Substitutions in a minibinder against a Rickettsia transposase

The starting design is a 74-residue minibinder that lays two helices against a largely helical surface of its target, a Rickettsia protein annotated as "transposase and inactivated derivative". The target sequence may represent a single domain. All structures and binding outcomes described here come from computation, and none from measurement.

Target sequence: MIDCIIYRLLYYTLTKIEQADRIKLEDLLSTKLNPEIGTRLMRSLAQHWQQEGKELGVLEGLQVGEAKGIQIGEAKGKAEERVEIAKEMLSQGCNISLISSVTGLDEAFISSLE

Starting design: SIENSLKMLEQIMDLLKEINEQIFDRLIREIKSGIDRKYYERKLKYAIEFAKTTDKQFQKAYDALKKKLKELNN

The two are predicted to dock like this:
């Protein structure tokens, strides 16, 4: 559980590093992490960058109502994902400060989820 | 285990350090080329700040988890 959350944080961080797709990222991941985990993470990142390109093209081709509905659903899902991570970390007895650092949620909000 | 999670965080922080070094090297090469120099200088400055923020985030997670391990072993 904690390991899954840590990998999700790493994945999120890597998606935010500009030009990470311009370096030999797979070699670094395989060298510094377990090769199986590194390959899986790289595959997920590649899908993420491909999906970003598709979403830009799809948004231009979709009607505003449908594109807006998709965007709202995705934004809500991402917010719910952070809350689910926080709840799982609380159930494992993780410190609220750690949960706040990982999820980006306010400590007061995390306390209210207990 | 928490000990395994701490080791994984150490590996991740080392990994991110190497990733950022390669990104910095690439941006420095772009700056040395002279094409759009000011643009790439701003990109390098931002990349350095993001690297600092990321390192602090993972360090906070590491320290908090290490504190929890210490509490559980008492």

On the binder's first helix, S5 hydrogen-bonds to target D3, while M8, L9, I12 and L16 cover the area around target I6, Y7 and L10. Binder L15 and I19 meet a hydrophobic patch around target L28, and binder D14 and E18 form salt bridges with target K32. Farther along, binder Q22 and I23 touch target I23, and binder R26 reaches target Q19 and R22. On the second helix, binder K43 pairs with target E18, and binder F50, T54, F58 and L65 follow the target from I17 back to I2. This design is the first running best.

1. Can the K68N variant out-bind the running best? No, it is predicted to tie. Neither lysine nor asparagine at this second-helix position keeps a contact with the target, which may be why the charge seems dispensable. Elsewhere, binder R26 loses its hydrogen bond to target Q19 and binder K43 stops packing against target E18, at no evident cost. The starting design stays.

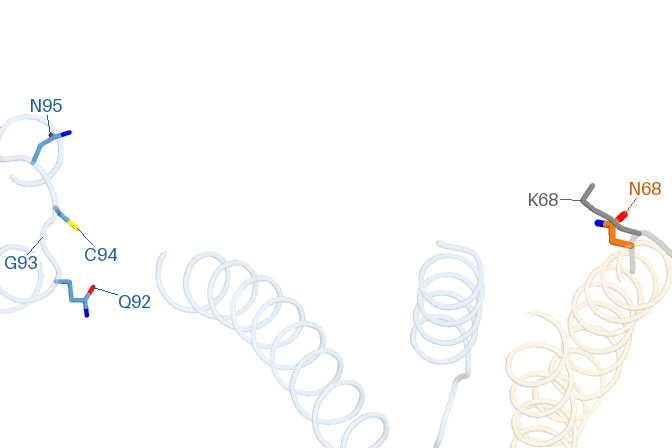
K68N is shown with target Q92, G93, C94 and N95, with the old side chain in gray, the new one in orange and the target's residues in blue. Only one of the repeated predictions is pictured each time, with dashes for its possible hydrogen bonds; the text follows the consensus of the predictions, so the two can differ.

2. Is the variant with E18Y and R26Y worse at binding than the running best? Yes, it is predicted to be worse. Binder E18 lies against target L28 and forms a salt bridge with target K32, while binder R26 hydrogen-bonds to target Q19. Tyrosines remove both charges and add rigid rings. The variant cannot be placed reliably on the target, so its contacts are unknown, and the loss cannot be assigned to either substitution.

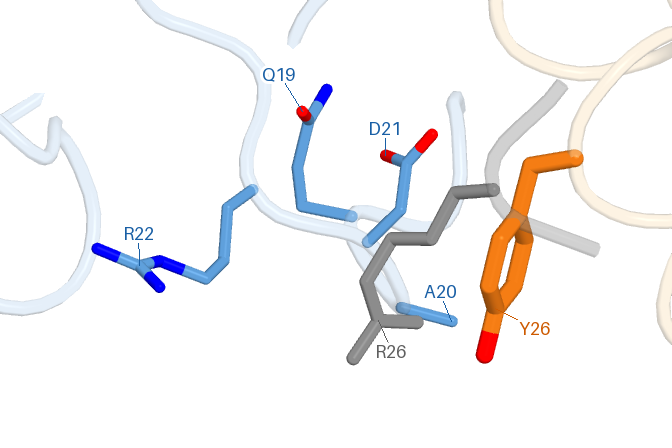
R26Y is shown with target Q19, A20, D21 and R22.

3. Do L15E and L65F leave binding increased, decreased or unchanged? Greatly decreased, according to the prediction. Binder L15 nestles among target L10, L28, L29, K32 and L33, and binder L65 rests on target I2. No dependable pose emerges for the variant. Burying a charged glutamate among leucines is a likely cost, although the larger ring at binder position 65 may contribute.

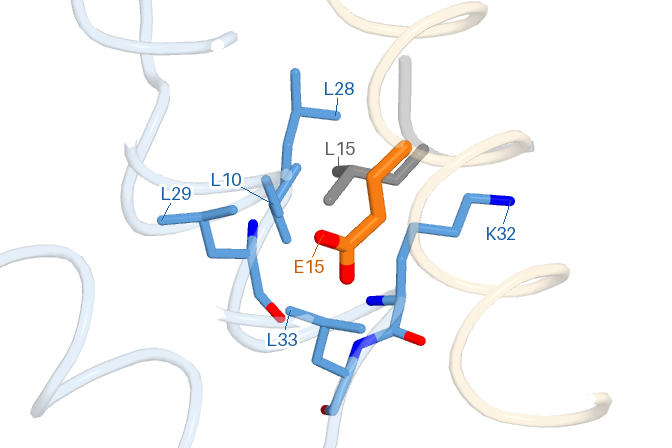
L15E is overlaid on the earlier design's pose, with target L10, L28, L29, K32 and L33.

4. Does D14N strengthen binding to the target? No, predicted binding stays about the same. The neutral asparagine gives up the salt bridge from binder D14 to target K32, and binder Q22 loses contact with target I23. That bridge appears expendable, perhaps because binder E18 pairs with the same lysine. The substitution is not carried forward.

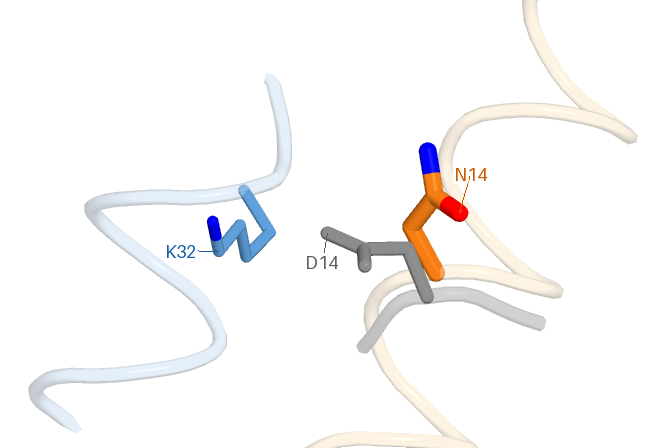
D14N is shown with target K32.

5. Can the variant with L15F and T53S out-bind the running best? No, it is predicted to fall short. Binder T53, on the second helix, has no lasting target contact, whereas binder L15 sits in the target's leucine cluster. Phenylalanine keeps that position hydrophobic, but its broad ring may fit poorly. This remains an inference, since the substitutions come together and the variant's placement is uncertain.

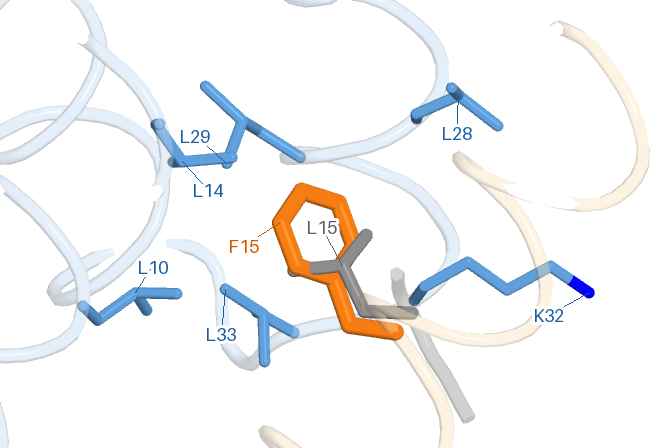
L15F is shown with target L10, L14, L28, L29, K32 and L33.

6. Is the variant with M8I and I12W worse at binding than the running best? Yes, its computed binding is worse. Binder M8 lies across target D3, I6 and Y7, and binder I12 meets target L10. Isoleucine is less flexible than methionine and tryptophan is much bulkier than isoleucine, so either could upset the fit between helices. There is no trustworthy pose to tell these possibilities apart.

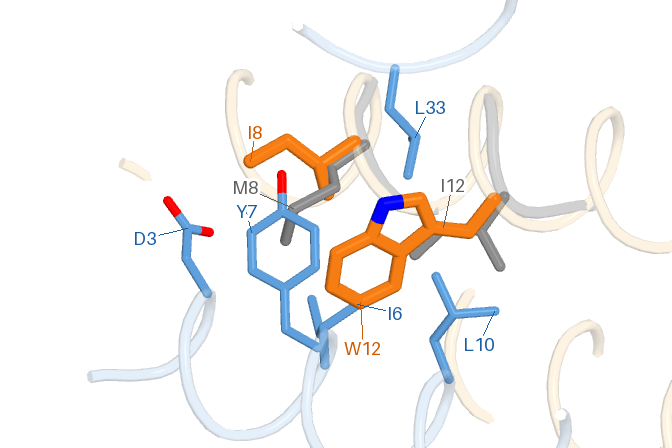
M8I and I12W are overlaid on the earlier design's pose, with target D3, I6, Y7, L10 and L33.

7. Is binding increased, decreased or unchanged by R26H and F50H? Predicted binding is sharply decreased. Binder R26 reaches target Q19 and R22, and binder F50 presses against target K16 and I17. Histidine is shorter than arginine and more polar than phenylalanine, so both helices may lose their hold on this part of the target, though the new contacts cannot be established.

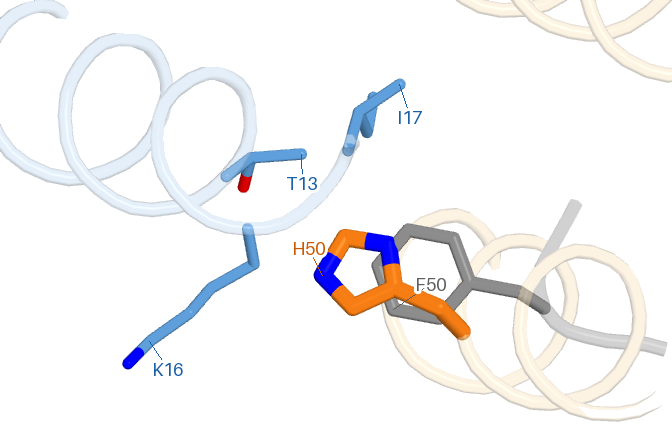
F50H is shown with target T13, K16 and I17.

8. Do L15F and R26T strengthen binding? No, it is predicted to get much weaker. Phenylalanine again replaces the binder leucine facing the target's leucine cluster, and threonine is probably too short to reach target Q19 as binder R26 does. The variant has no reliable pose. The drop exceeds that for L15F with T53S, which suggests that losing the arginine adds a cost of its own.

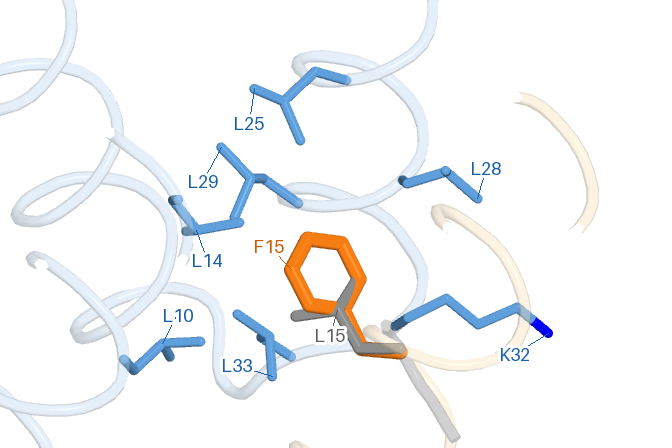
L15F is shown with target L10, L14, L25, L28, L29, K32 and L33.

9. Can the variant with L16E and L65K out-bind the running best? No, it falls far short in the prediction. Binder L16 touches target L10, and binder L65 touches target I2. Each substitution offers a charged side chain to a hydrophobic partner, a plausible reason for the loss. How the variant sits is unclear, as is the share of each change.

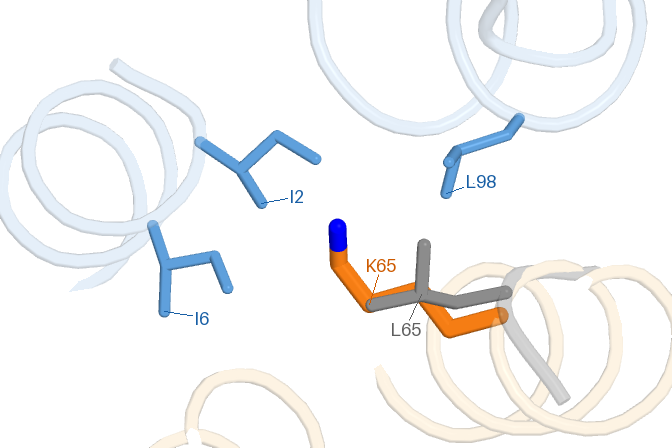
L65K is overlaid on the earlier design's pose, with target I2, I6 and L98.

10. Is the R26H variant worse at binding than the running best? Yes, it is predicted to be far worse. Binder R26 lies against the like-charged target R22, yet replacing it leaves the binder without a well-defined pose. Arginine's reach and hydrogen bonding, here to target Q19, may outweigh any repulsion. Because R26H alone produces a large loss, its earlier pairing with F50H says little about binder position 50.

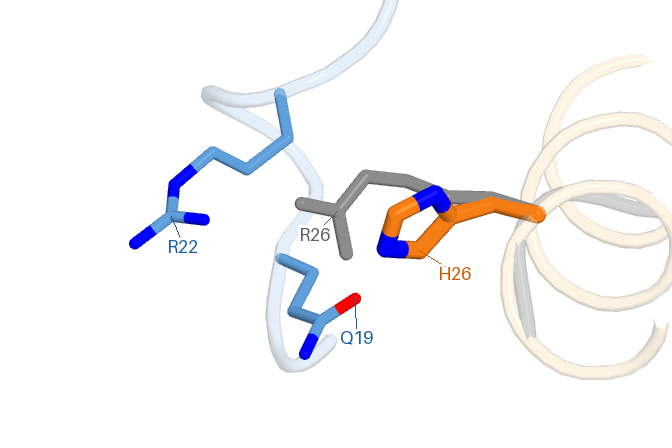
R26H is overlaid on the earlier design's pose, with target Q19 and R22.

11. Do I19F and K60Q leave binding increased, decreased or unchanged? Decreased, as modelled. Binder I19 fits against target I23, L25 and L28, while binder K60, on the second helix, has no regular partner on the target. Crowding by the phenylalanine ring is the likelier explanation, but that change is not isolated and the variant's contacts are unresolved.

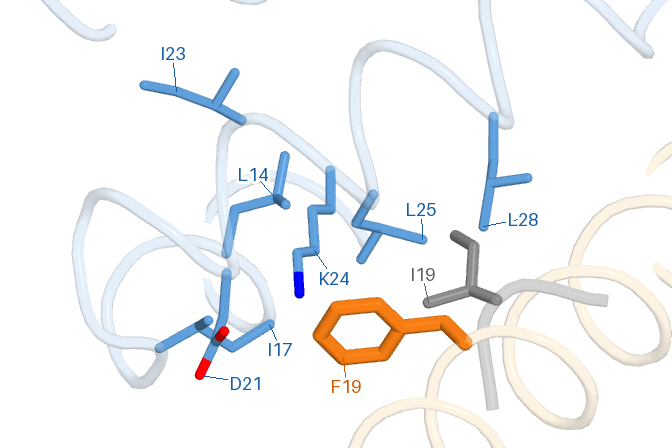
I19F is shown with target residues including L14, I17, I23, L25 and L28.

12. Do K60L and K68H strengthen binding? No, computed binding stays about the same. Neither binder lysine holds on to the target, and their replacements only graze it, binder L60 at target S101 and binder H68 at target N95. Binder I23 also loses its contact with target I17. The new contacts seem too faint to matter, and the starting design remains the running best.

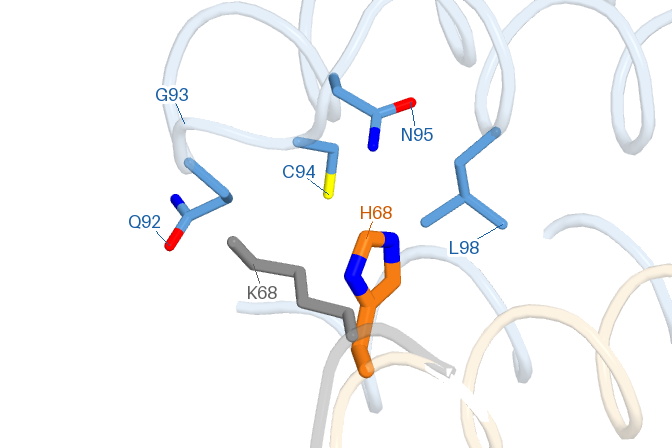
K68H is shown with target Q92, G93, C94, N95 and L98.

13. Can the variant with I19L and A61I out-bind the running best? Yes, it is predicted to do so by a wide margin. Binder I19 meets target I23, L25 and L28, whereas the leucine meets target I17 and L28. Binder A61 has no stable contact, and the isoleucine just brushes target I6 and L9. The whole pose shifts: binder R26 gains a salt bridge with target E18, binder Q22 meets target K24, and binder I23 meets target D21. In exchange, binder M8 leaves target D3 and Y7, and binder L16 leaves target L10. Reshaped aliphatic side chains may let the helices settle more favorably, but neither substitution can be credited alone. Both are carried forward in the new running best.

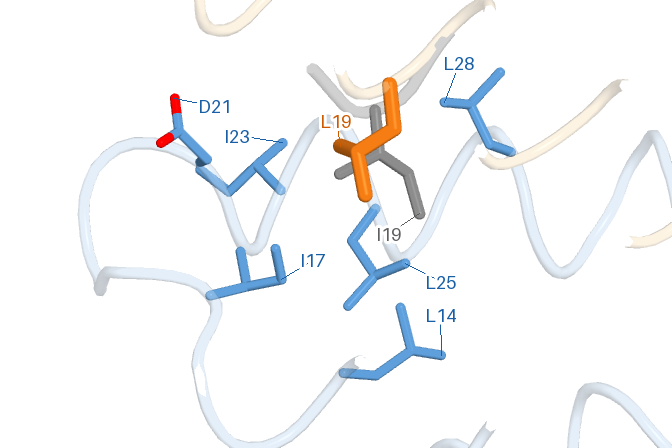
I19L is shown with target L14, I17, D21, I23, L25 and L28.

14. Is the R26Y variant worse at binding than this running best? Yes, it is computed to be much worse. In the shifted pose, binder R26 forms salt bridges with target E18 and D21 and rests against target A20. Uncharged tyrosine cannot make those bridges, and the variant finds no convincing placement. As with histidine and threonine, the loss of a long, positive side chain is a likely cause. The arginine stays.

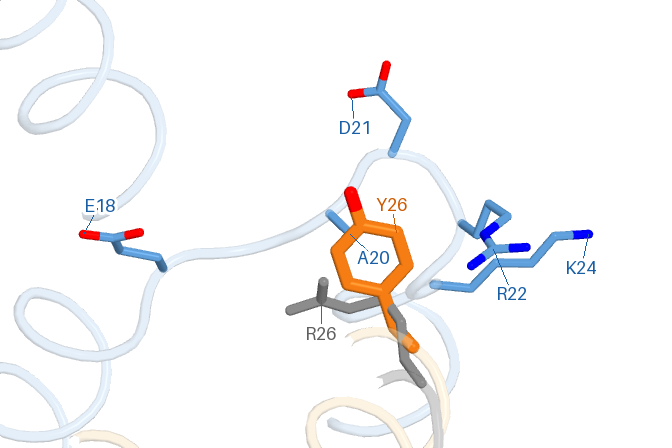
R26Y is shown with target E18, A20, D21, R22 and K24.

15. Is binding increased, decreased or unchanged by Q22H? Predicted binding is increased. Binder Q22, on the first helix, leans on target K24. Histidine keeps that contact and also lies against target D21 and hydrogen-bonds to it. A ring that offers both a flat surface and a hydrogen-bonding nitrogen seems to suit this charged patch. Q22H joins I19L and A61I in the running best.

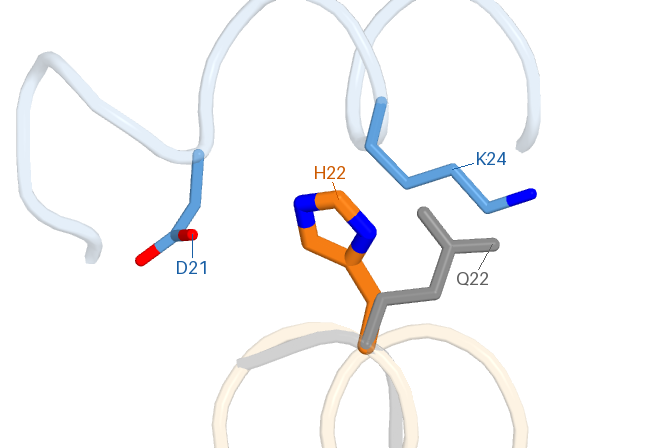
Q22H is shown with target D21 and K24, with the old binder overlaid on the new pose.

16. Do T54H and K60Y strengthen binding? No, modelled binding gets far weaker. Binder T54 sits against target T13, and binder K60 has no persistent contact. The variant's pose is too uncertain to read. Histidine may be too large for the threonine's space, and binder position 60 tolerates leucine in an earlier variant, but an effect of the tyrosine cannot be excluded. Neither is kept.

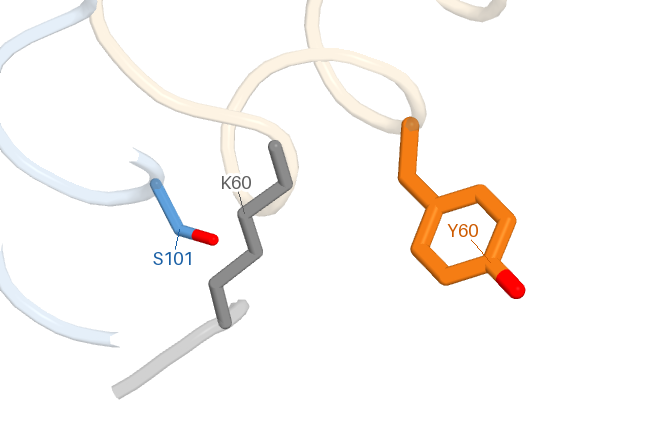
K60Y is overlaid on the earlier design's pose, with target S101.

17. Can the variant with L9I and K60R out-bind the running best? No, the prediction is a tie. Isoleucine at binder position 9 touches target I6 just as leucine does, and arginine at binder position 60, like lysine, keeps no target contact. Similar chemistry and unchanged partners probably explain the result, and the running best stands.

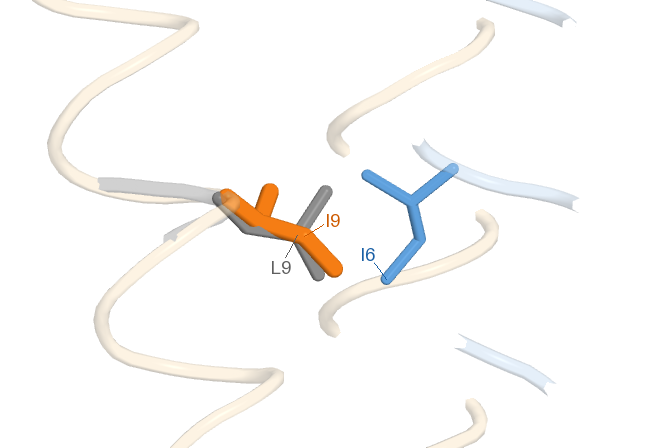
L9I is shown with target I6.

18. Is the A64I variant worse at binding than the running best? No, it is predicted to be equivalent. Neither alanine nor isoleucine at this second-helix position engages the target consistently. Nearby, binder I61 comes to rest against target I6, but this brings no clear benefit, and A64I is not carried forward.

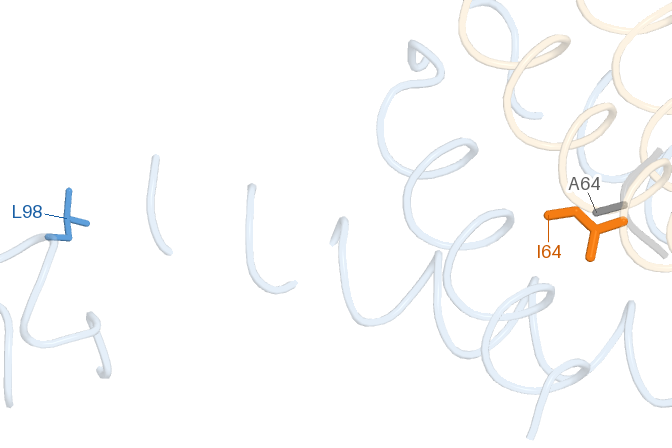
A64I is shown with target L98.

The best design overall carries I19L, Q22H and A61I. It is predicted to bind far better than the starting design, and its interface is modelled with confidence.

Final design: SIENSLKMLEQIMDLLKELNEHIFDRLIREIKSGIDRKYYERKLKYAIEFAKTTDKQFQKIYDALKKKLKELNN

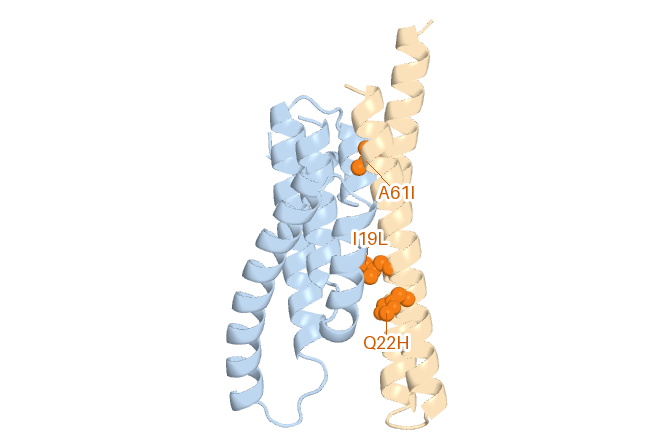
The final complex is shown with the target in pale blue, the binder in pale orange and the side chains changed by I19L, Q22H and A61I as orange spheres.

For this target, the predictions favor a core of medium-sized aliphatic side chains. Binder L15 sits against target L28, L29, K32 and L33, and binder L19 against target I17, L25 and L28, although leucine at position 19 is supported only together with isoleucine at position 61. Binder M8, L9, I12, F58 and L65 extend the hydrophobic surface over target I2, I6, Y7, L9 and L10, with isoleucine also acceptable at binder position 9. Binder F50 and the compact T54 cover target T13, though neither is varied alone.

At the polar end of the interface, the predictions favor arginine at binder position 26, bridging target E18 and D21, and histidine at binder position 22, hydrogen-bonding to target D21. These preferences have the most direct support, since each position is changed on its own. Binder D14 and E18 pair with target K32, but the charge at position 14 appears optional.

The predictions argue most clearly against replacing binder R26. On the less certain evidence of paired substitutions, they also disfavor charges at binder positions 15, 16 and 65, and bulky rings at positions 12, 15, 19 and 54. Binder positions 60, 64 and 68 have little contact with the target, and no variant that changes them improves predicted binding.